The site on this bacterial DeoR-type helix-turn-helix domain posed a problem of polar chemistry. Arginines projected from its helices, flanked by threonines and a glycine-rich loop, so an antibody Fv had to accommodate positive charge while finding hydrogen-bond partners for hydroxyls and exposed backbone.

Target sequence: MNTTDRRMEIINILLVRRRTTARELAEEFGVTTRTIRNDIQALSPGYPIYTQQGGAGGIFIGEDYKPYINTLSSDELDTLCEIYRQAEGTHKKILLQILNKYGPDKLEV

Starting Fv: VH: EVQLVESGGDLVKPGGSLKLSCAASRFTFNQYAMSWVRQTPDKRLEWVATIDTGSGDTYYPDSVKGRFTISRDNAKNTLYLQMSSLRSEDTAMYYCAREYIDYIEYWGQGTSVTVSS VL: DVVMTQTPLSLPVSLGDQASISCRSSQSLVDDDGENSLHWYLQKPGQSPKVLMYKVSNRFSGVSDRFSGSGSGTDFTLKISRVEAEDLGVYFCSQGVGDDITFGAGTKLELK

Structure prediction before any mutation:
Amino acid sequence: MNTTDRRMEIINILLVRRRTTARELAEEFGVTTRTIRNDIQALSPGYPIYTQQGGAGGIFIGEDYKPYINTLSSDELDTLCEIYRQAEGTHKKILLQILNKYGPDKLEV
Amino acid sequence: EVQLVESGGDLVKPGGSLKLSCAASRFTFNQYAMSWVRQTPDKRLEWVATIDTGSGDTYYPDSVKGRFTISRDNAKNTLYLQMSSLRSEDTAMYYCAREYIDYIEYWGQGTSVTVSS
Amino acid sequence: DVVMTQTPLSLPVSLGDQASISCRSSQSLVDDDGENSLHWYLQKPGQSPKVLMYKVSNRFSGVSDRFSGSGSGTDFTLKISRVEAEDLGVYFCSQGVGDDITFGAGTKLELK
């Protein structure tokens, strides 16, 4: 995965999870924590990312930064929720990620 | 088991250049960050370079930055260290290494570099 | 730079003794997940270093349960419950919380 794709995926991860850690990202991308820290530094001017150390720490994106929220039509949302309720394993995980990224701010299913 | 075999260590004069090689086997080379770590004659260990996966981001401590270049050829499963402007303080055993996250997971056998007039 | 200070530099032992090796860092090694980026290596005589422990207390594959690690922040300890001949050599700690990996100067575990 090239640098641009990795950095875009870090943003996507933060939009879904709101919080992660450098070691978690390093393991997921198969890179060192130095590369992740460099990625975060490069992303910080363009995105409301902040970091904290310690057990309650991590890499965060601003709580109000939700650029894709509410972009599903009601038919899209209803269909994806239907499929999600019947899905299992990896499909259920990915469907939840899609719903969290594009669906309502607080999803009730 | 992971196998790392260094070569190219030599006696060189100050200001000279040298290129080290490391043949990697028994793992999927292109999926791992690779490093060079040196052991000076007083037995101290010093990390000198890392090249990460994918885009191949490189990292160096200030002591070698601008003089050393780490590179890799994933098709040949080979790691390189190009050293230039060599100084007596660069005299060391140079280890090829596989790095995981933030530590050195596996070490090669080393190749000896001596910088002397 | 994060400076790693090991004590003692030489640790004479008899086989069967308990041994304790200290590593102190100039800065906190706590990362953004609450774990400490502190690792241990053993270099046996005539060999390359090999990783022994990672993230303070986790033994690498094949490492005896006689080894245990503890500590947090800036103070860390490696303990060997019963020293065997195969444990002799030089122990190094390292940190990876910063951009550089840095090592301690080593502790030589040797027979009295």

All structures and effects on binding here are a model's predictions, not measurements. Binder residues carry HC or LC, for heavy or light chain, and are numbered sequentially along each chain; residues without a prefix are the target's. The parent is the best design at the time of each trial.

Trial 1 made HC D52E in CDR-H2, where the aspartate lay against V31 and T32 and hydrogen-bonded to T32 and T35. The variant was predicted to be worse than the parent. The Fv docked differently, with the glutamate forming a salt bridge to R37. The extra methylene probably put the carboxylate out of register with the threonines.

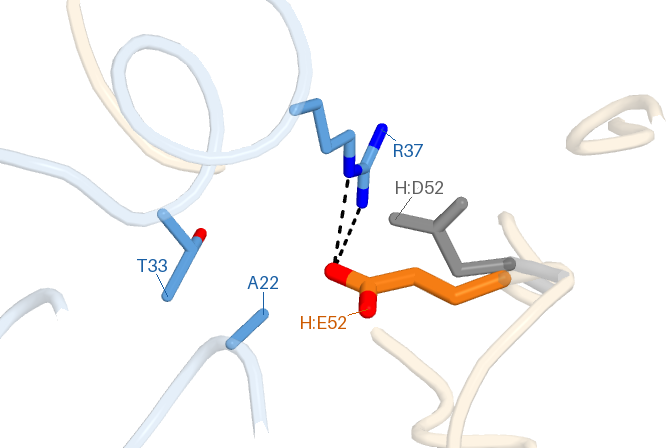
HC D52E near A22, T33 and R37, with the parent overlaid; old side chains are gray, new ones orange and target residues blue. Dashes in these pictures mark polar contacts in a single prediction; the text goes by what most predictions agree on, which may be fewer bonds.

Trial 2 combined HC D52Q+D102Q, replacing that same aspartate and one in CDR-H3 that paired with R23. All told, predicted binding was weaker. In an altered pose, HC Q52 reached R37, Q41 and T51, while HC Q102 lay against R34 and N38. Either lost charge could have contributed.

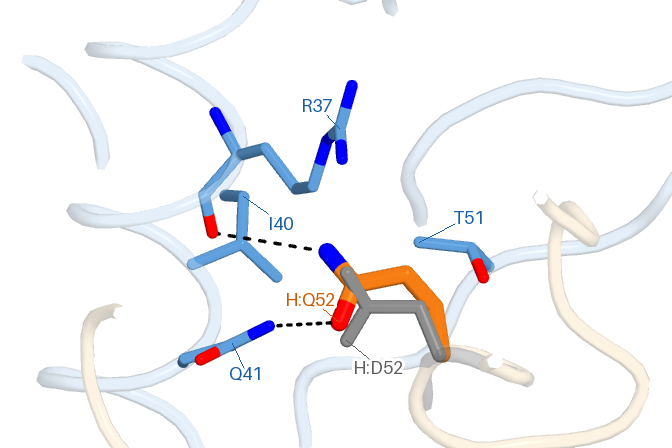
HC D52Q near R37, I40, Q41 and T51, with the parent overlaid.

Trial 3 made LC D31T in CDR-L1, where the aspartate formed salt bridges with R23 and R37 and a backbone hydrogen bond with G54. The substitution tightened modelled binding and was carried forward. Threonine kept the G54 bond and hydrogen-bonded to R23, while LC D32 gained a backbone bond to Q53 and LC V30 lost one. A small neutral residue may have eased charge crowding beside LC D32 and LC D33.

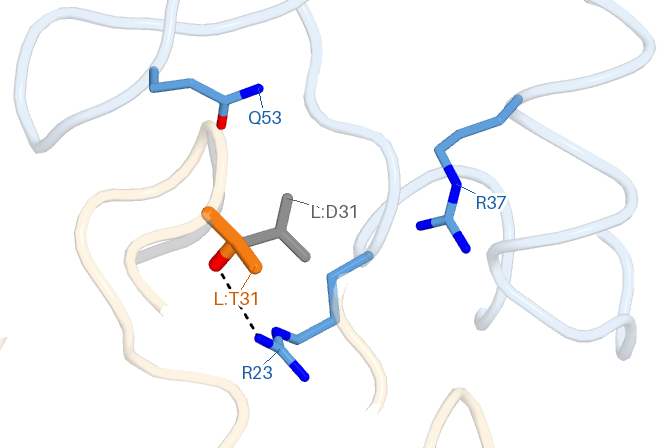
LC D31T with R23, R37 and Q53.

Trial 4 made HC D57N, replacing a CDR-H2 aspartate paired with R6. The variant was computed to be comparable to the parent, which was retained. Asparagine only grazed T3, R6 and T35, suggesting that the salt bridge had contributed little.

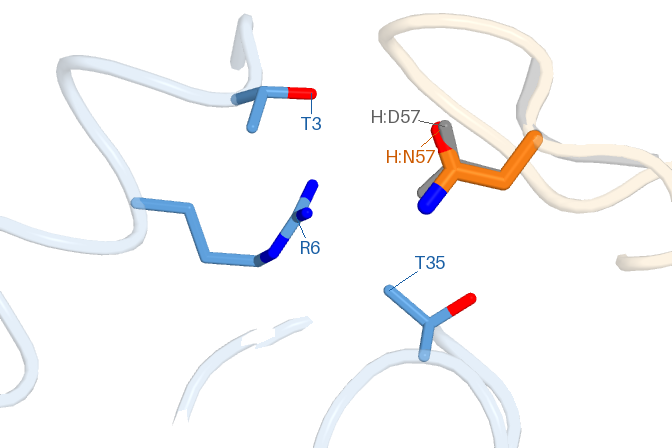
HC D57N with T3, R6 and T35.

Trial 5 made HC D52H, at the aspartate bonded to T32 and T35. The model expected binding to fall sharply. Histidine still bonded to both threonines, but the bond to the T32 backbone disappeared, as did those from HC T53 to G30 and HC Y59 to N38. The ring probably displaced its neighbors.

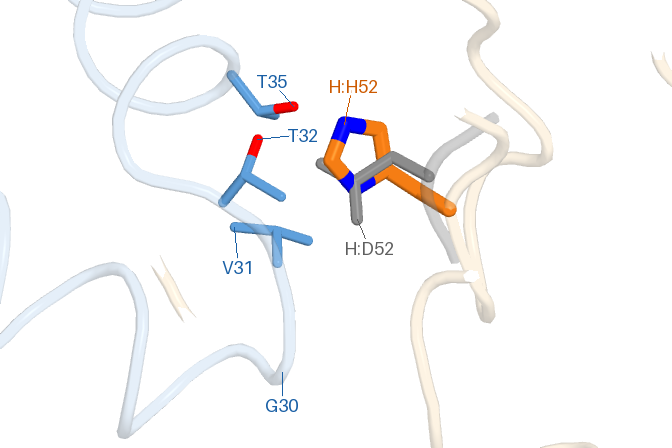
HC D52H with G30, V31, T32 and T35.

Trial 6 combined HC S55P+I101Q. The CDR-H2 serine had hydrogen-bonded to T3; the CDR-H3 isoleucine had rested on A26 and E27, its backbone bonded to T33. The variant was predicted to bind better and became the parent. Glutamine kept the backbone bonds and added hydrogen bonds to R23 and E27, a plausible match for an amide that both donates and accepts. Proline scarcely reached T3 but may have stiffened its loop, and LC T31 lost its R23 bond. Neither substitution was tested alone.

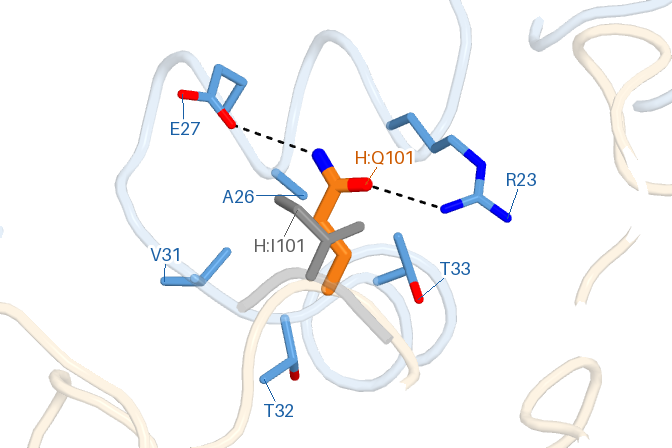
HC I101Q with R23, A26, E27, V31, T32 and T33.

Trial 7 made LC D32I. This CDR-L1 aspartate sat against T21 and G58, hydrogen-bonded to the A22 backbone, and bonded through its own backbone to Q53 and G58. The predicted result was far worse than the parent. Isoleucine touched A22 and I59 but made none of those bonds, and hydrophobic contact apparently could not replace them.

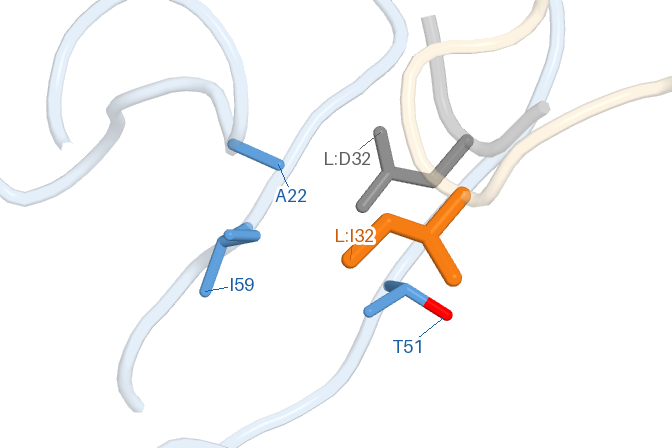
LC D32I near A22, T51 and I59, with the parent overlaid.

Trial 8 combined LC D32W+G34A, changing the same aspartate and a glycine whose backbone bonded to G54. Overall, modelled binding was much weaker. Tryptophan lay against R37, I40, T51 and I59, and alanine against G54 and G55, both without the earlier hydrogen bonds. The added bulk probably unseated the loop, though the two effects were inseparable.

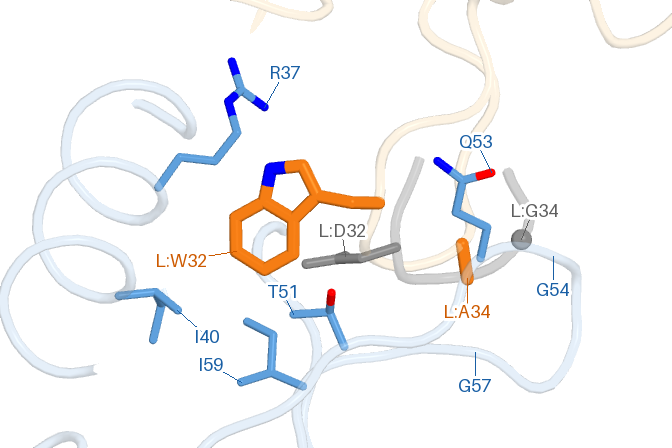
LC D32W+G34A near R37, I40, T51, G54 and I59, with the parent overlaid.

Trial 9 combined HC Q101L+LC G34H, replacing the glutamine bonded to R23 and E27 and the glycine bonded to G54. Together they loosened predicted binding. Leucine kept the T33 backbone bonds but could only rest against the charged pair, while histidine traded the G54 bond for one to the G55 backbone. Either change could explain the decline.

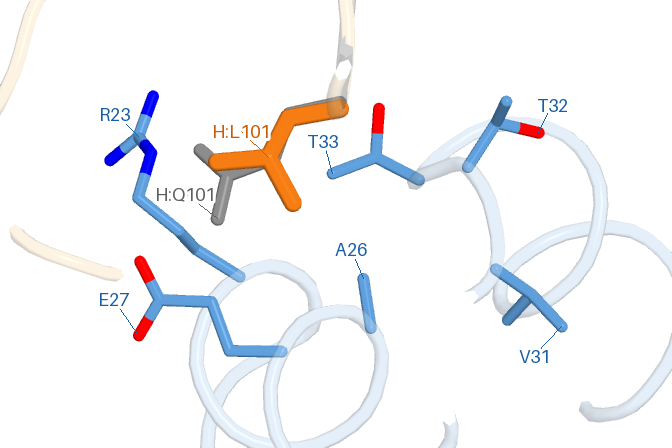
HC Q101L with R23, A26, E27, V31, T32 and T33.

Trial 10 made HC D52P, removing the carboxylate held by T32 and T35. This was computed to be a weaker binder than the parent. Proline made no lasting target contact, and HC D57 shifted from R6 to R7. Without a polar side chain, the loop had presumably lost its anchor.

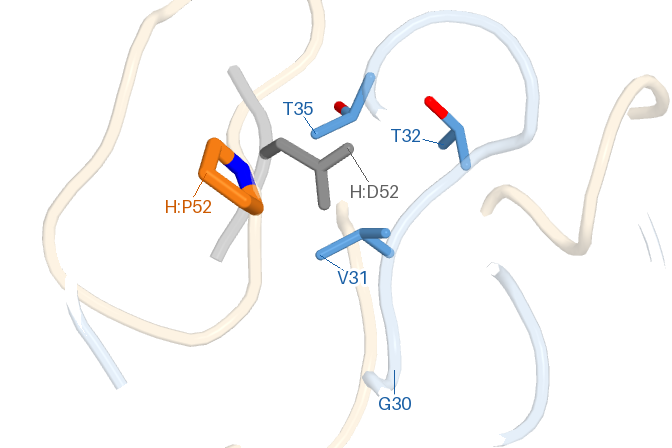
HC D52P with G30, V31, T32 and T35.

Trial 11 combined HC T50L+LC D32Y. The CDR-H2 threonine had hydrogen-bonded to R34, and the aspartate to A22, Q53 and G58. The model expected a steep fall in binding. Leucine lay against T32 and R34, and tyrosine along T51 to Q53 and G58. Both exchanged hydrogen bonds for bulk, probably a poor trade on this surface.

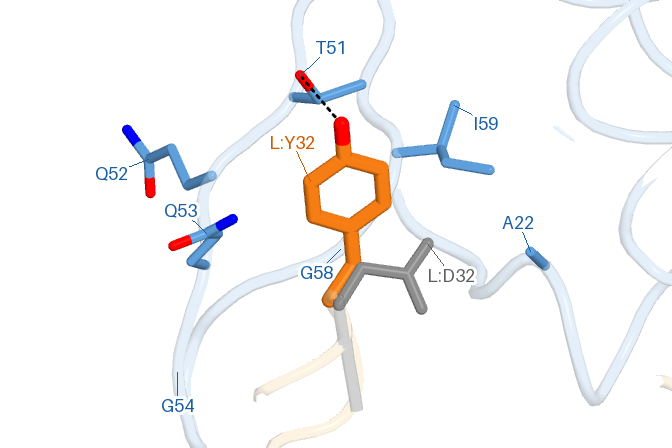
LC D32Y with A22, T51, Q52, Q53, G58 and I59.

Trial 12 made HC D52W, again at the aspartate beside V31, T32 and T35. With far poorer predicted binding, the variant was dropped. The Fv adopted another pose, placing tryptophan against R37, I40, T51 and I59. The indole was likely too large for the original position.

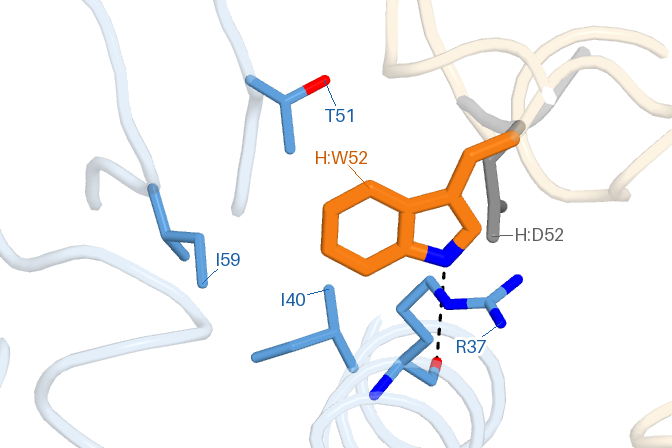
HC D52W near R37, I40, T51 and I59, with the parent overlaid.

Trial 13 combined LC D32L+D33N. The first aspartate had bonded to A22, Q53 and G58; the second had touched T21 and paired with R23. The prediction was far worse than for the parent. The model could not place the Fv reliably, so no contacts could be interpreted, although losing both carboxylates may have left CDR-L1 poorly anchored.

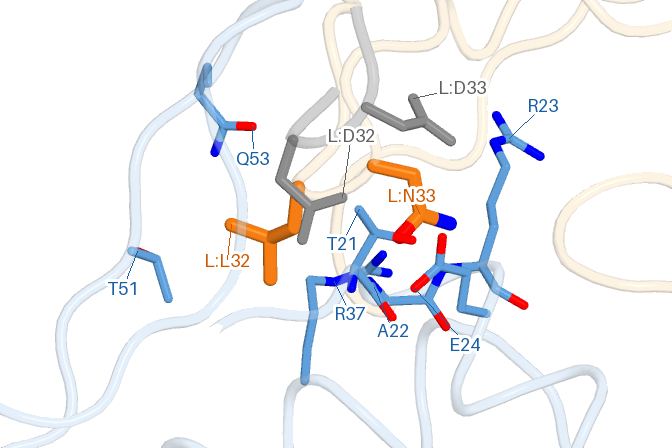
LC D32L+D33N laid onto the parent's pose, near T21, A22, R23, R37 and Q53.

Trial 14 combined LC T31Q+S37M in CDR-L1. The threonine's backbone had bonded to G54, and the serine had only brushed R23. Taken together, they gave much weaker modelled binding. Glutamine kept the G54 bond and added one to R37, while methionine remained marginal. HC contacts with E27, T32 and R34 were lost, but the local contacts did not explain so large a decline.

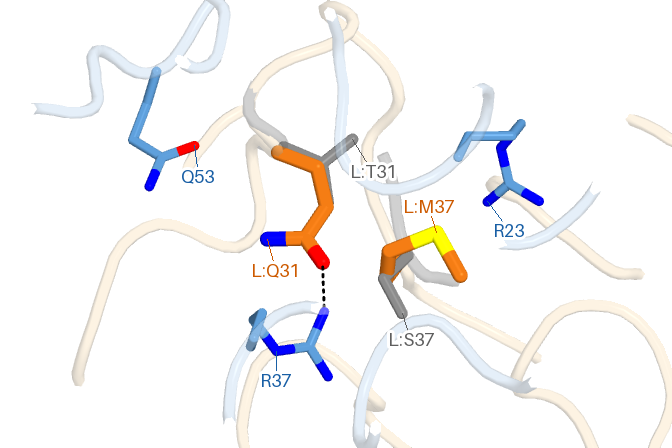
LC T31Q+S37M with R23, R37 and Q53.

Trial 15 made LC D32E, lengthening the acid that sat against T21 and G58. The substitution loosened predicted binding. Glutamate kept the A22 and G58 bonds but not the one to Q53, and LC T31 lost its G54 bond. Charge alone seemed insufficient, as the longer side chain probably shifted the loop.

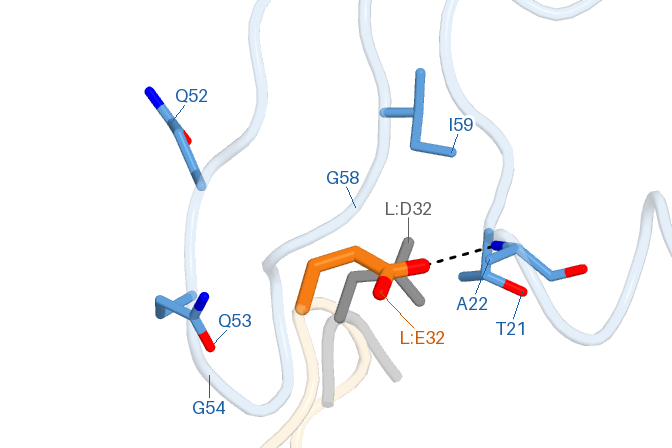
LC D32E with T21, A22, Q53, G54, G58 and I59.

Trial 16 made LC T31Y, at the threonine bonded through its backbone to G54. The variant was computed to bind less well than the parent. Tyrosine kept that bond, lay against R23 and hydrogen-bonded to T33 and R37, while LC G96 lost its backbone bond to R37. The ring may have disturbed the grip of CDR-L3 on that arginine.

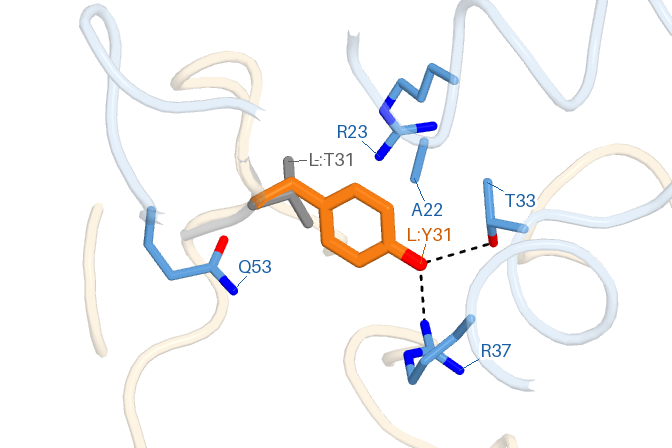
LC T31Y with A22, R23, T33, R37 and Q53.

The best design was the trial 6 variant, carrying LC D31T and HC S55P+I101Q. It was predicted to bind far better than the starting Fv, with a confidently modelled interface.

Final Fv: VH: EVQLVESGGDLVKPGGSLKLSCAASRFTFNQYAMSWVRQTPDKRLEWVATIDTGPGDTYYPDSVKGRFTISRDNAKNTLYLQMSSLRSEDTAMYYCAREYQDYIEYWGQGTSVTVSS VL: DVVMTQTPLSLPVSLGDQASISCRSSQSLVTDDGENSLHWYLQKPGQSPKVLMYKVSNRFSGVSDRFSGSGSGTDFTLKISRVEAEDLGVYFCSQGVGDDITFGAGTKLELK

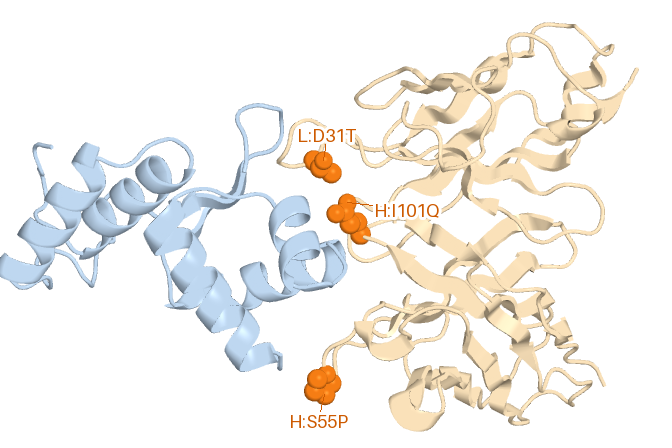
The final complex, with the target pale blue, the binder pale orange and side chains that differ from the start as orange spheres.

The predictions favored short polar side chains placed precisely. Aspartate was preferred over every replacement tried at HC 52, facing T32 and T35, and at LC 32, facing the A22 backbone and the loop around G58. At LC 31, small neutral threonine was favored over aspartate or tyrosine. Glutamine at HC 101, spanning R23 and E27, and glycine at LC 34 were also favored, though only on evidence from paired substitutions.

In the final model, HC D102 and LC D33 paired with R23, HC E99 paired with R34, and the CDR-L3 backbone held R37. None of these contacts was tested in isolation, whereas the charge at HC 57 appeared dispensable. The predictions argued against lengthening the acids at HC 52 and LC 32, putting rings or hydrophobic groups in their place, or enlarging CDR-L1 residues to collect new contacts at the expense of its backbone hydrogen bonds.